# Tuning a minibinder against a universal stress protein

The target was a nucleotide-binding universal stress protein of the UspA family, from Rhodobacterales.

Target sequence: MFDSILAPTDGSEHASRAMEVAIDLAVKYEARLMILHVEIHHGTAQEITHILRDSTIPPEIRREIDRLQNISAPIPVGGARGRRTLSPKLEQYVGEFIVKRAEDYANAAGVRKVATHITNGSPNKRIIEAAEQEKSDLLVMGTRGLGGIHGFLQGSVSQSVRSHCHCACLTIP

Starting 68-residue binder: MPPPEYWVDITNEQQLPDAIDAARYLARRWARRSGRRAIARVVRPGRDEELEVDASADRVRARWRRRR

The predicted pose of the binder on its target:
Amino acid sequence: MFDSILAPTDGSEHASRAMEVAIDLAVKYEARLMILHVEIHHGTAQEITHILRDSTIPPEIRREIDRLQNISAPIPVGGARGRRTLSPKLEQYVGEFIVKRAEDYANAAGVRKVATHITNGSPNKRIIEAAEQEKSDLLVMGTRGLGGIHGFLQGSVSQSVRSHCHCACLTIP
Amino acid sequence: MPPPEYWVDITNEQQLPDAIDAARYLARRWARRSGRRAIARVVRPGRDEELEVDASADRVRARWRRRR
Repeated sequence: MFDSILAPTDGSEHASRAMEVAIDLAVKYEARLMILHVEIHHGTAQEITHILRDSTIPPEIRREIDRLQNISAPIPVGGARGRRTLSPKLEQYVGEFIVKRAEDYANAAGVRKVATHITNGSPNKRIIEAAEQEKSDLLVMGTRGLGGIHGFLQGSVSQSVRSHCHCACLTIP
Repeated sequence: MPPPEYWVDITNEQQLPDAIDAARYLARRWARRSGRRAIARVVRPGRDEELEVDASADRVRARWRRRR
């Protein structure tokens, strides 16, 4: 039986679907669950607002989200509203919100042992490291995340992790 | 609309029984909730076979298939 499940999340819809499956399996197998978040350094105001949906956003955080919109600067090269660097304050708030929401859902579903961890760096490397440190026997992840074009970043993360992780890896569509 | 496909990649044969159990559970769970067919696959490194789990609301079927 699976005993130790690792579930990385970036707060995206794809990650949320994978988290639901990870939580359901953690209940089924009475396994401990590690919720891992690798910090988001870049994003759009729309992406961040979606992550924080259905919550009361503090005024200081609202201001930091507004800073991601380029109101007084020229349109960036390529004419698109690209991702911008999150302030340290916004980065920390978003990361803490992501893991707290997942933890609350896990607890409400009846997962007996839930832990959260927020880390910084390459998602591939940090996920593999966490699986080793937690002695995870199952990794549950989505095929897509916050990456630009429909799972571009999450897709390459999934492939790299599957090639290097020593645990079983469940990929959620 | 094609059925969703779950993938369970294992790294050693000792994981196989648990991977099969998870694949069967998830395929059946999704099929029961959606009323539609679901596919889950258990893949072993270096093998030319994979287990295909095919579920509908009222049945779950598993068979070994040659990988493409």

The site combined a target strand (Ala168 to Ile172), a helical face (Val21, Asp24, Leu25, Lys28 and Tyr29) and nearby residues including Met1, Phe2, Arg162, His166 and Pro173. The binder paired its first strand with the target strand and laid its first helix against the helical face.

All structures and changes in binding described here were computed, and none was checked by measurement. Each trial was compared with the parent sequence, meaning the best design up to that point. Residues belong to the binder unless identified as the target's.

## Trial 1: Tyr6Leu and Val8Tyr

These swaps in the first strand decreased predicted affinity. Leu6 still packed on target Ile172 but lost the tyrosine's contact with target Pro173. The larger Tyr8 reached target Leu138 and Leu170, while Leu26 lost its packing on the latter. The new ring may have displaced an existing contact more than it added one.

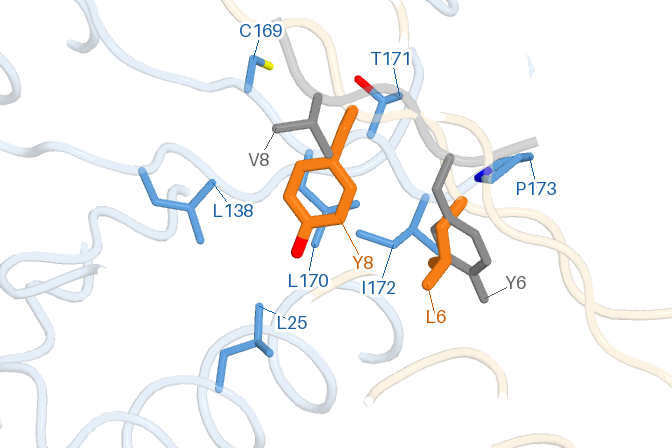
Tyr6Leu and Val8Tyr near target Leu138, Leu170, Ile172 and Pro173, with old side chains gray, new ones orange and target residues blue. The close-ups each come from a single predicted structure, whose polar contacts are dashed; some don't hold up in repeat predictions, and the text doesn't count them.

## Trial 2: Glu5Asp and Arg29Leu

Predicted affinity fell with Glu5Asp and Arg29Leu. Loop position 5 only grazed the target in either form. On the helix, Leu29 touched target Asp24 but could not keep arginine's salt bridge. Arg33 took up that pairing, yet Tyr25 lost its hydrogen bond and packing with the same aspartate, a possible source of the decrease.

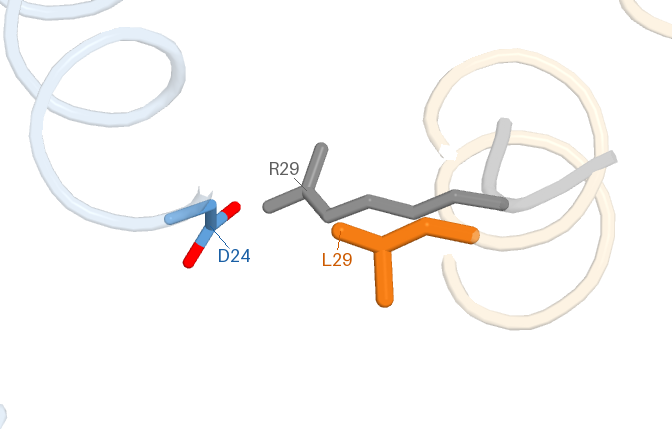
Arg29Leu beside target Asp24.

## Trial 3: Asp21Ser

On its own, Asp21Ser lowered predicted affinity. Serine preserved this helix position's hydrogen bond to target Tyr29 but, being neutral, gave up the salt bridge to target Lys28. The negative charge therefore appeared to contribute something beyond hydrogen bonding.

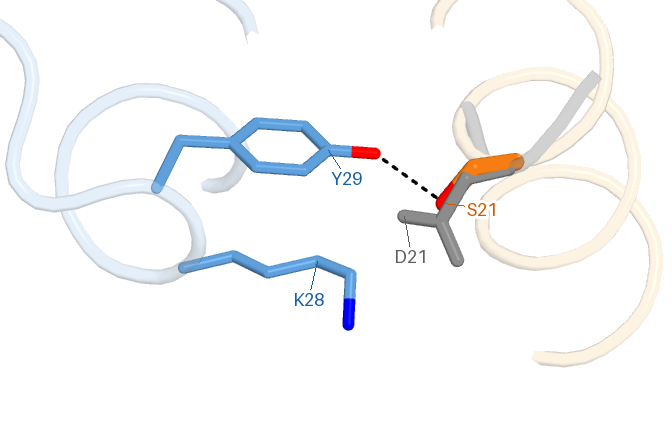
Asp21Ser with target Lys28 and Tyr29.

## Trial 4: Tyr25Gly

Tyr25Gly caused a large decrease in predicted affinity. The tyrosine had lain across target Asp24, Leu25 and Lys28 and hydrogen-bonded to the aspartate, whereas glycine made no lasting contact. Gln15 and Leu26 lost contacts too, suggesting that the ring helped seat the whole helix. Glycine's flexibility may have added to the cost.

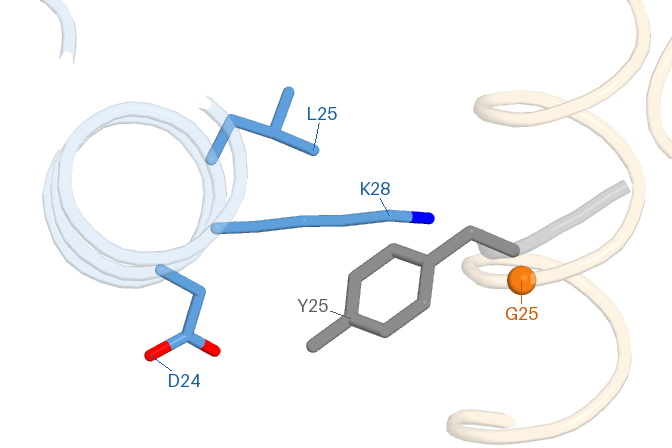
Tyr25Gly against target Asp24, Leu25 and Lys28.

## Trial 5: Gln15Val and Asp18Ile

With these two helix swaps, predicted affinity dropped sharply. Val15 lost glutamine's hydrogen bond to the backbone of target His166 and most of its packing on target Ala168. Ile18 still packed on target Met1 and Phe2, but without aspartate's hydrogen bond to the Met1 backbone. Neither hydrocarbon side chain could satisfy a polar backbone group, though their separate costs were unknown.

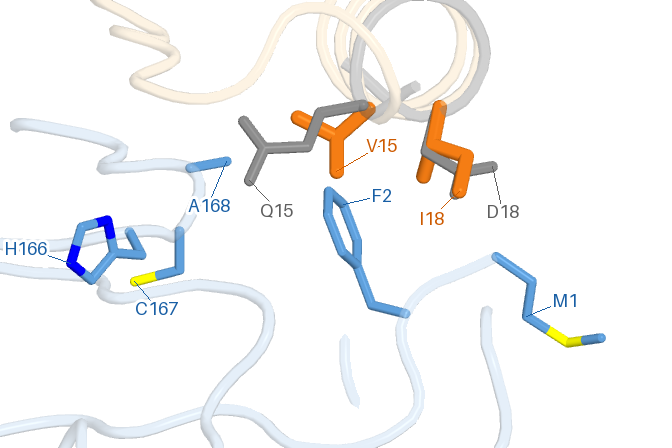
Gln15Val and Asp18Ile near target Met1, Phe2, His166 and Ala168.

## Trial 6: Ala19Thr and Tyr25Leu

Predicted affinity decreased greatly after Ala19Thr and Tyr25Leu. The variant could not be placed reliably on the target, so its contacts were unknown. Leucine lacked the ring and hydroxyl of Tyr25, and threonine added bulk where Ala19 had brushed target Phe2. Either swap could have been responsible.

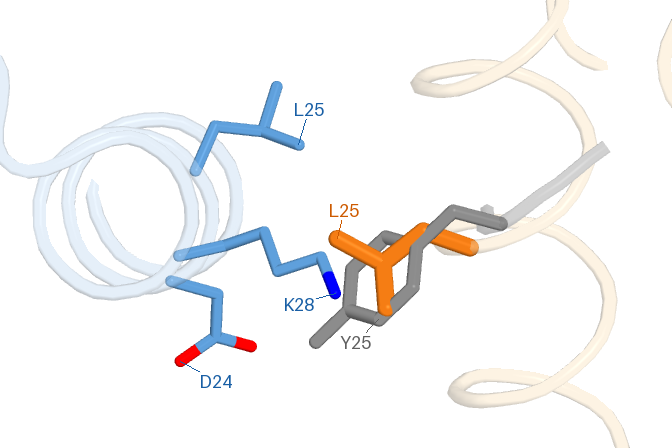
Tyr25Leu with target Asp24, Leu25 and Lys28.

## Trial 7: Gln15Ile

The single swap Gln15Ile decreased predicted affinity. Isoleucine packed on target Cys167 and Ala168, but both position 15 and Thr11 lost their hydrogen bonds to the backbone of target His166. Extra packing apparently did not make up for the glutamine amide, consistent with the valine variant in trial 5.

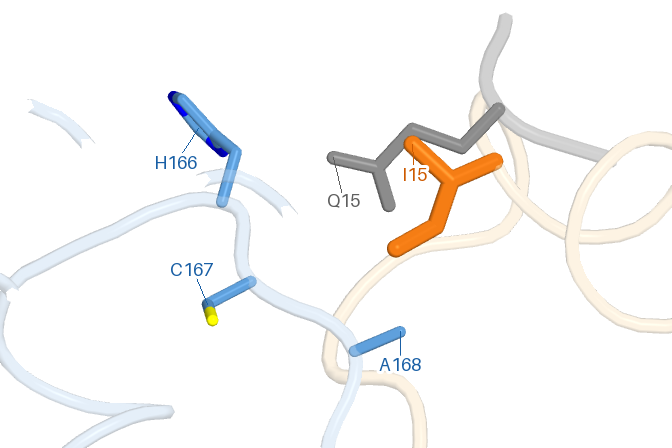
Gln15Ile beside target His166, Cys167 and Ala168.

## Trial 8: Ala22Ser and Leu26Lys

This pair brought a steep fall in predicted affinity, and no dependable bound arrangement emerged. In the parent sequence, Leu26 sat against target Val21, Leu25 and Leu170, and the backbone of Ala22 hydrogen-bonded to target Tyr29. Placing a charged lysine in that hydrophobic patch was a plausible cause, although the serine was not tested separately.

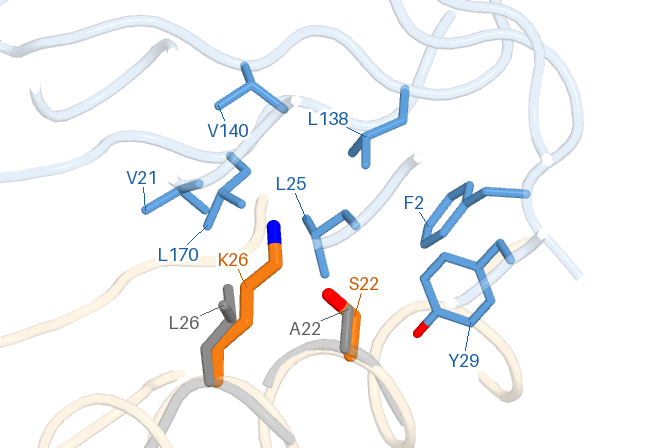
Ala22Ser and Leu26Lys, with the variant overlaid on the earlier design's pose, near target Val21, Leu25, Tyr29 and Leu170.

## Trial 9: Trp7Met and Ala22Tyr

Trp7Met with Ala22Tyr lowered predicted affinity substantially. Met7 retained the strand's backbone hydrogen bond with target Thr171. Tyr22 packed on target Phe2, Leu25 and Tyr29, but its backbone bond to Tyr29 disappeared, as did the Asp21 salt bridge and Leu26's packing on target Leu25. The bulky ring may have nudged the helix out of place.

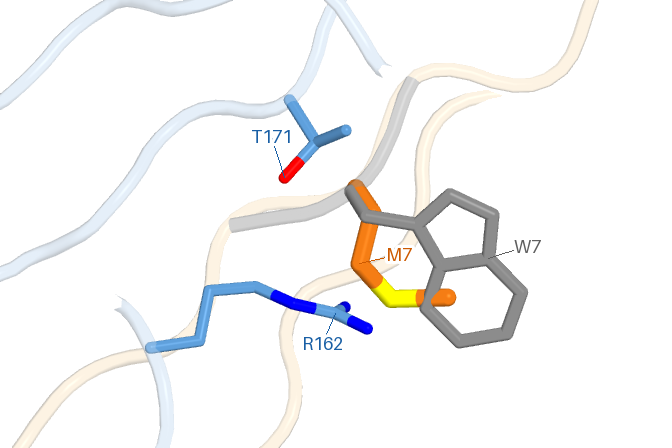
Trp7Met with target Arg162 and Thr171.

## Trial 10: Thr11Ala

Thr11Ala increased predicted affinity, and the variant became the parent sequence. In the loop after the first strand, alanine kept the packing on target His166 while giving up threonine's hydrogen bond to its backbone. The contacts did not explain the gain, though an unbranched side chain may have fitted the loop more easily.

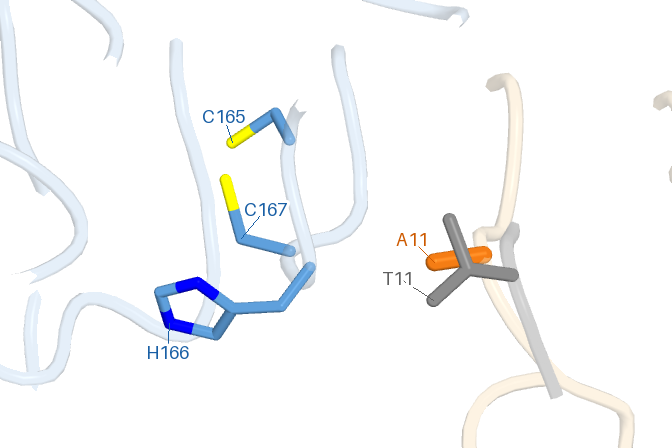
Thr11Ala near target Cys165, His166 and Cys167.

## Trial 11: Glu5Asp and Asp21Gln

A large decrease in predicted affinity followed Glu5Asp and Asp21Gln. Position 5 again stayed at the fringe. Neutral Gln21 lost both the salt bridge to target Lys28 and the hydrogen bond to target Tyr29. Together with trial 3, this pointed to position 21 as the likelier cause.

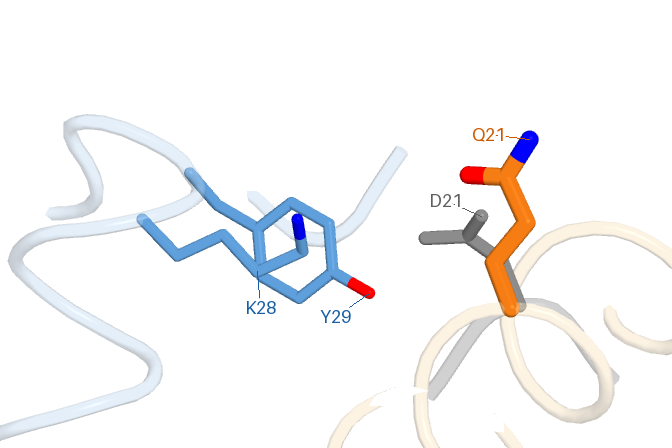
Asp21Gln with target Lys28 and Tyr29.

## Trial 12: Tyr6Phe and Arg29Gly

Predicted affinity rose with Tyr6Phe and Arg29Gly, and both were carried forward. Phe6 packed on target Ile172 and Pro173 as tyrosine had, so the hydroxyl seemed unnecessary. Gly29 left target Asp24, and Arg33 lost a salt bridge to target Glu20. These losses did not explain the increase, and neither swap could be credited alone, but the Arg29 salt bridge was evidently dispensable here.

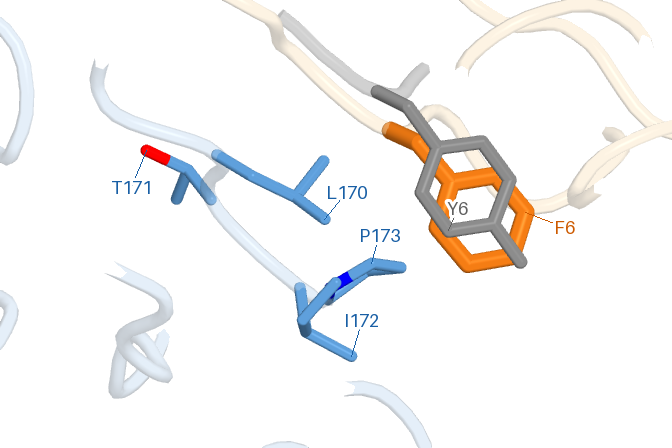
Tyr6Phe beside target Leu170, Thr171, Ile172 and Pro173.

## Trial 13: Ala11Ser and Val42Ile

These swaps left predicted affinity essentially unchanged and were not kept. Ser11 restored the hydrogen bond to the backbone of target His166, with no evident benefit. Position 42, in the second strand, had no sustained target contact with either side chain. Phe6 shifted its packing from target Pro173 to target Leu170.

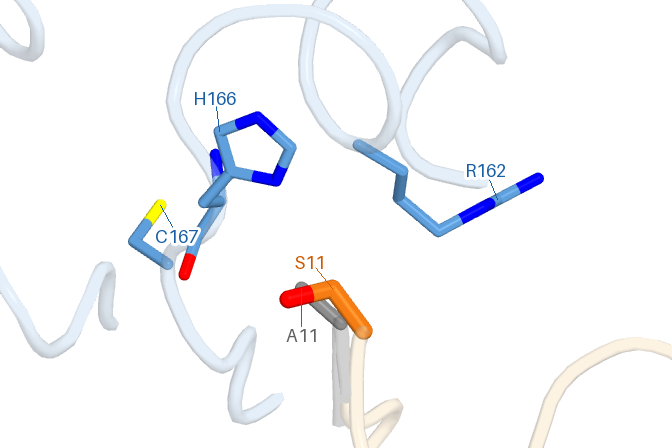
Ala11Ser near target Arg162, His166 and Cys167.

## Trial 14: Trp7Tyr and Trp30Ala

Replacing these tryptophans raised predicted affinity, giving a new parent sequence. Tyr7 kept the backbone hydrogen bond with target Thr171 and took over from Phe6 in packing on target Pro173, while Val8 settled onto target Leu170. Helix position 30 made no persistent target contact before or after. A better-fitting strand could explain the gain, but an indirect effect of Ala30 remained possible.

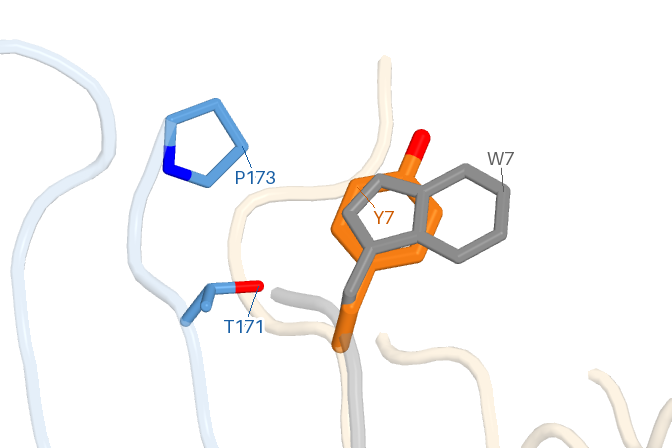
Trp7Tyr with target Thr171 and Pro173.

## Trial 15: Asp21Glu and Leu26Arg

Predicted affinity was much reduced by Asp21Glu and Leu26Arg. Glu21 maintained aspartate's bonds to target Lys28 and Tyr29. Arg26 still touched target Val21 and Leu25 and gained a salt bridge to target Asp24, but lost target Leu170. Ala22 and Tyr7 also lost contacts. As in trial 8, a charge in the hydrophobic patch was the likelier problem.

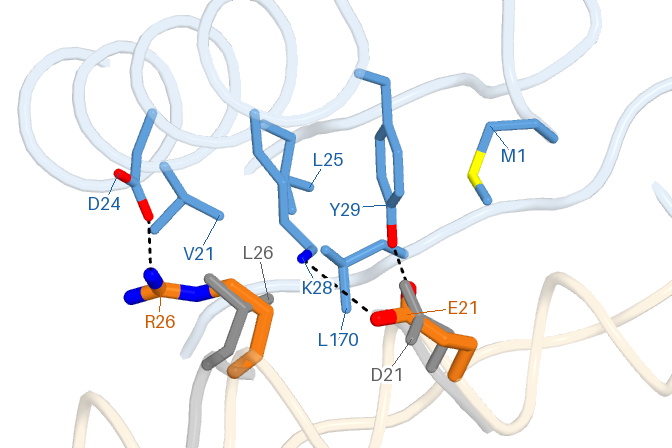
Asp21Glu and Leu26Arg among target Val21, Asp24, Leu25, Lys28, Tyr29 and Leu170.

## Trial 16: Ala19Ile

Ala19Ile alone produced a large drop in predicted affinity. Isoleucine added packing on target Phe2 and Ala168, but Gln15, a helical turn away, switched its backbone partner from target His166 to target Asp137. The space probably suited only a small residue, which would also fit the threonine result in trial 6.

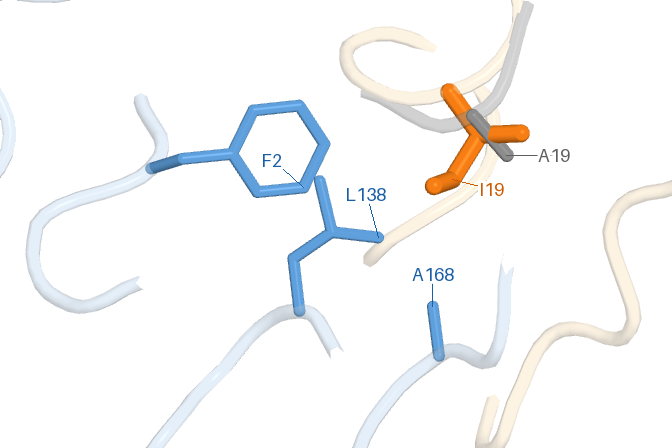
Ala19Ile near target Phe2, Leu138 and Ala168.

## Trial 17: Asp9Ser and Tyr25Ile

Together, Asp9Ser and Tyr25Ile decreased predicted affinity greatly. Ser9 kept the strand's backbone bond with target Cys169 but lost the salt bridge to target Arg162. Ile25 packed on target Lys28 and Tyr29, abandoning target Asp24 and Leu25, and the Asp21 salt bridge also broke. With both strand and helix disturbed, the cost could not be assigned to one swap.

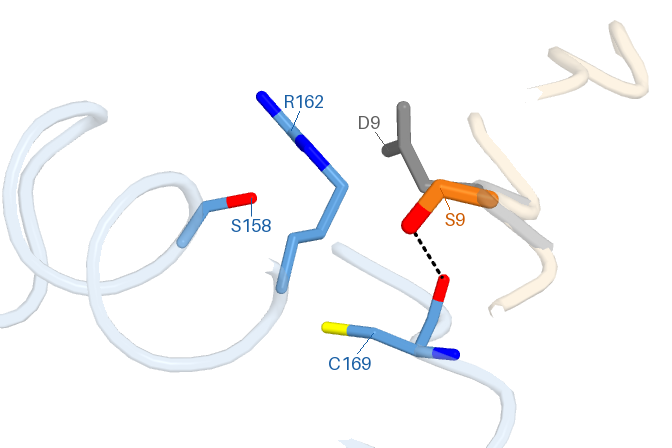
Asp9Ser with target Ser158, Arg162 and Cys169.

## Trial 18: Asp18Ala and Ala22Leu

Predicted affinity held about steady with Asp18Ala and Ala22Leu, so the parent sequence was retained. Ala18 touched target Phe2 but lost target Met1. Leu22 traded the backbone bond to target Tyr29 for packing on target Phe2, Leu25 and Leu138, while Leu26 lost target Val21. Gains and losses may have cancelled out.

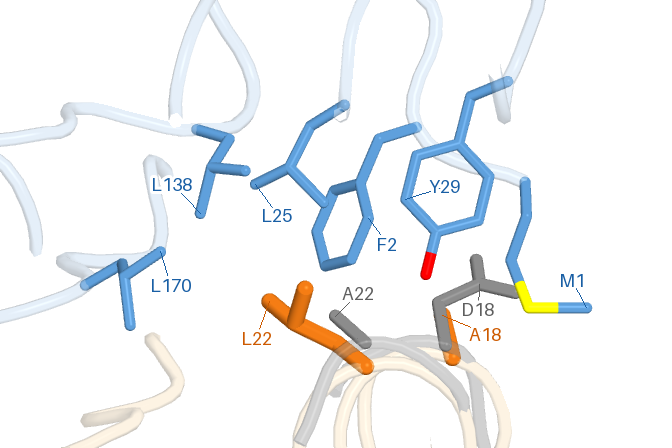
Asp18Ala and Ala22Leu near target Met1, Phe2, Leu25, Tyr29 and Leu138.

## What this target wants from a binder

The best design came from trial 14 and carried Tyr6Phe, Trp7Tyr, Thr11Ala, Arg29Gly and Trp30Ala. Its predicted affinity was far above that of the starting binder, and its interface was modelled with confidence.

Final sequence: MPPPEFYVDIANEQQLPDAIDAARYLARGAARRSGRRAIARVVRPGRDEELEVDASADRVRARWRRRR

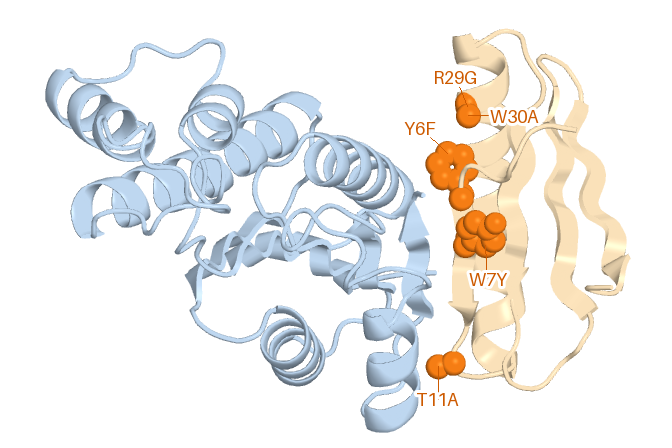
The final complex, with the target pale blue, the binder pale orange and side chains that differ from the start shown as orange spheres.

Along the strand, the predictions favored backbone pairing from positions 7 and 9 to target Thr171 and Cys169. The best design supported it with Phe6 on target Ile172, Tyr7 on target Pro173, a compact Val8 on target Leu170 and an acidic Asp9 facing target Arg162. In the following loop, position 11 did well with a small, unbranched residue.

On the helix, single swaps gave the clearest predicted preferences: glutamine at 15 for the backbone of target His166, alanine at 19, a negative charge at 21 for target Lys28, and tyrosine at 25 across target Asp24, Leu25 and Lys28. Paired swaps suggested keeping position 26 hydrophobic, while positions 29 and 30 needed no large side chain.

The predictions argued against a positive charge at 26, branched residues at 15 or 19, and loss of the ring at 25. Variants with tyrosine at 8 or 22 also fared poorly, although leucine at 22 was tolerated alongside Ala18. Added bulk was generally disfavored when it displaced the contacts already holding the binder in place.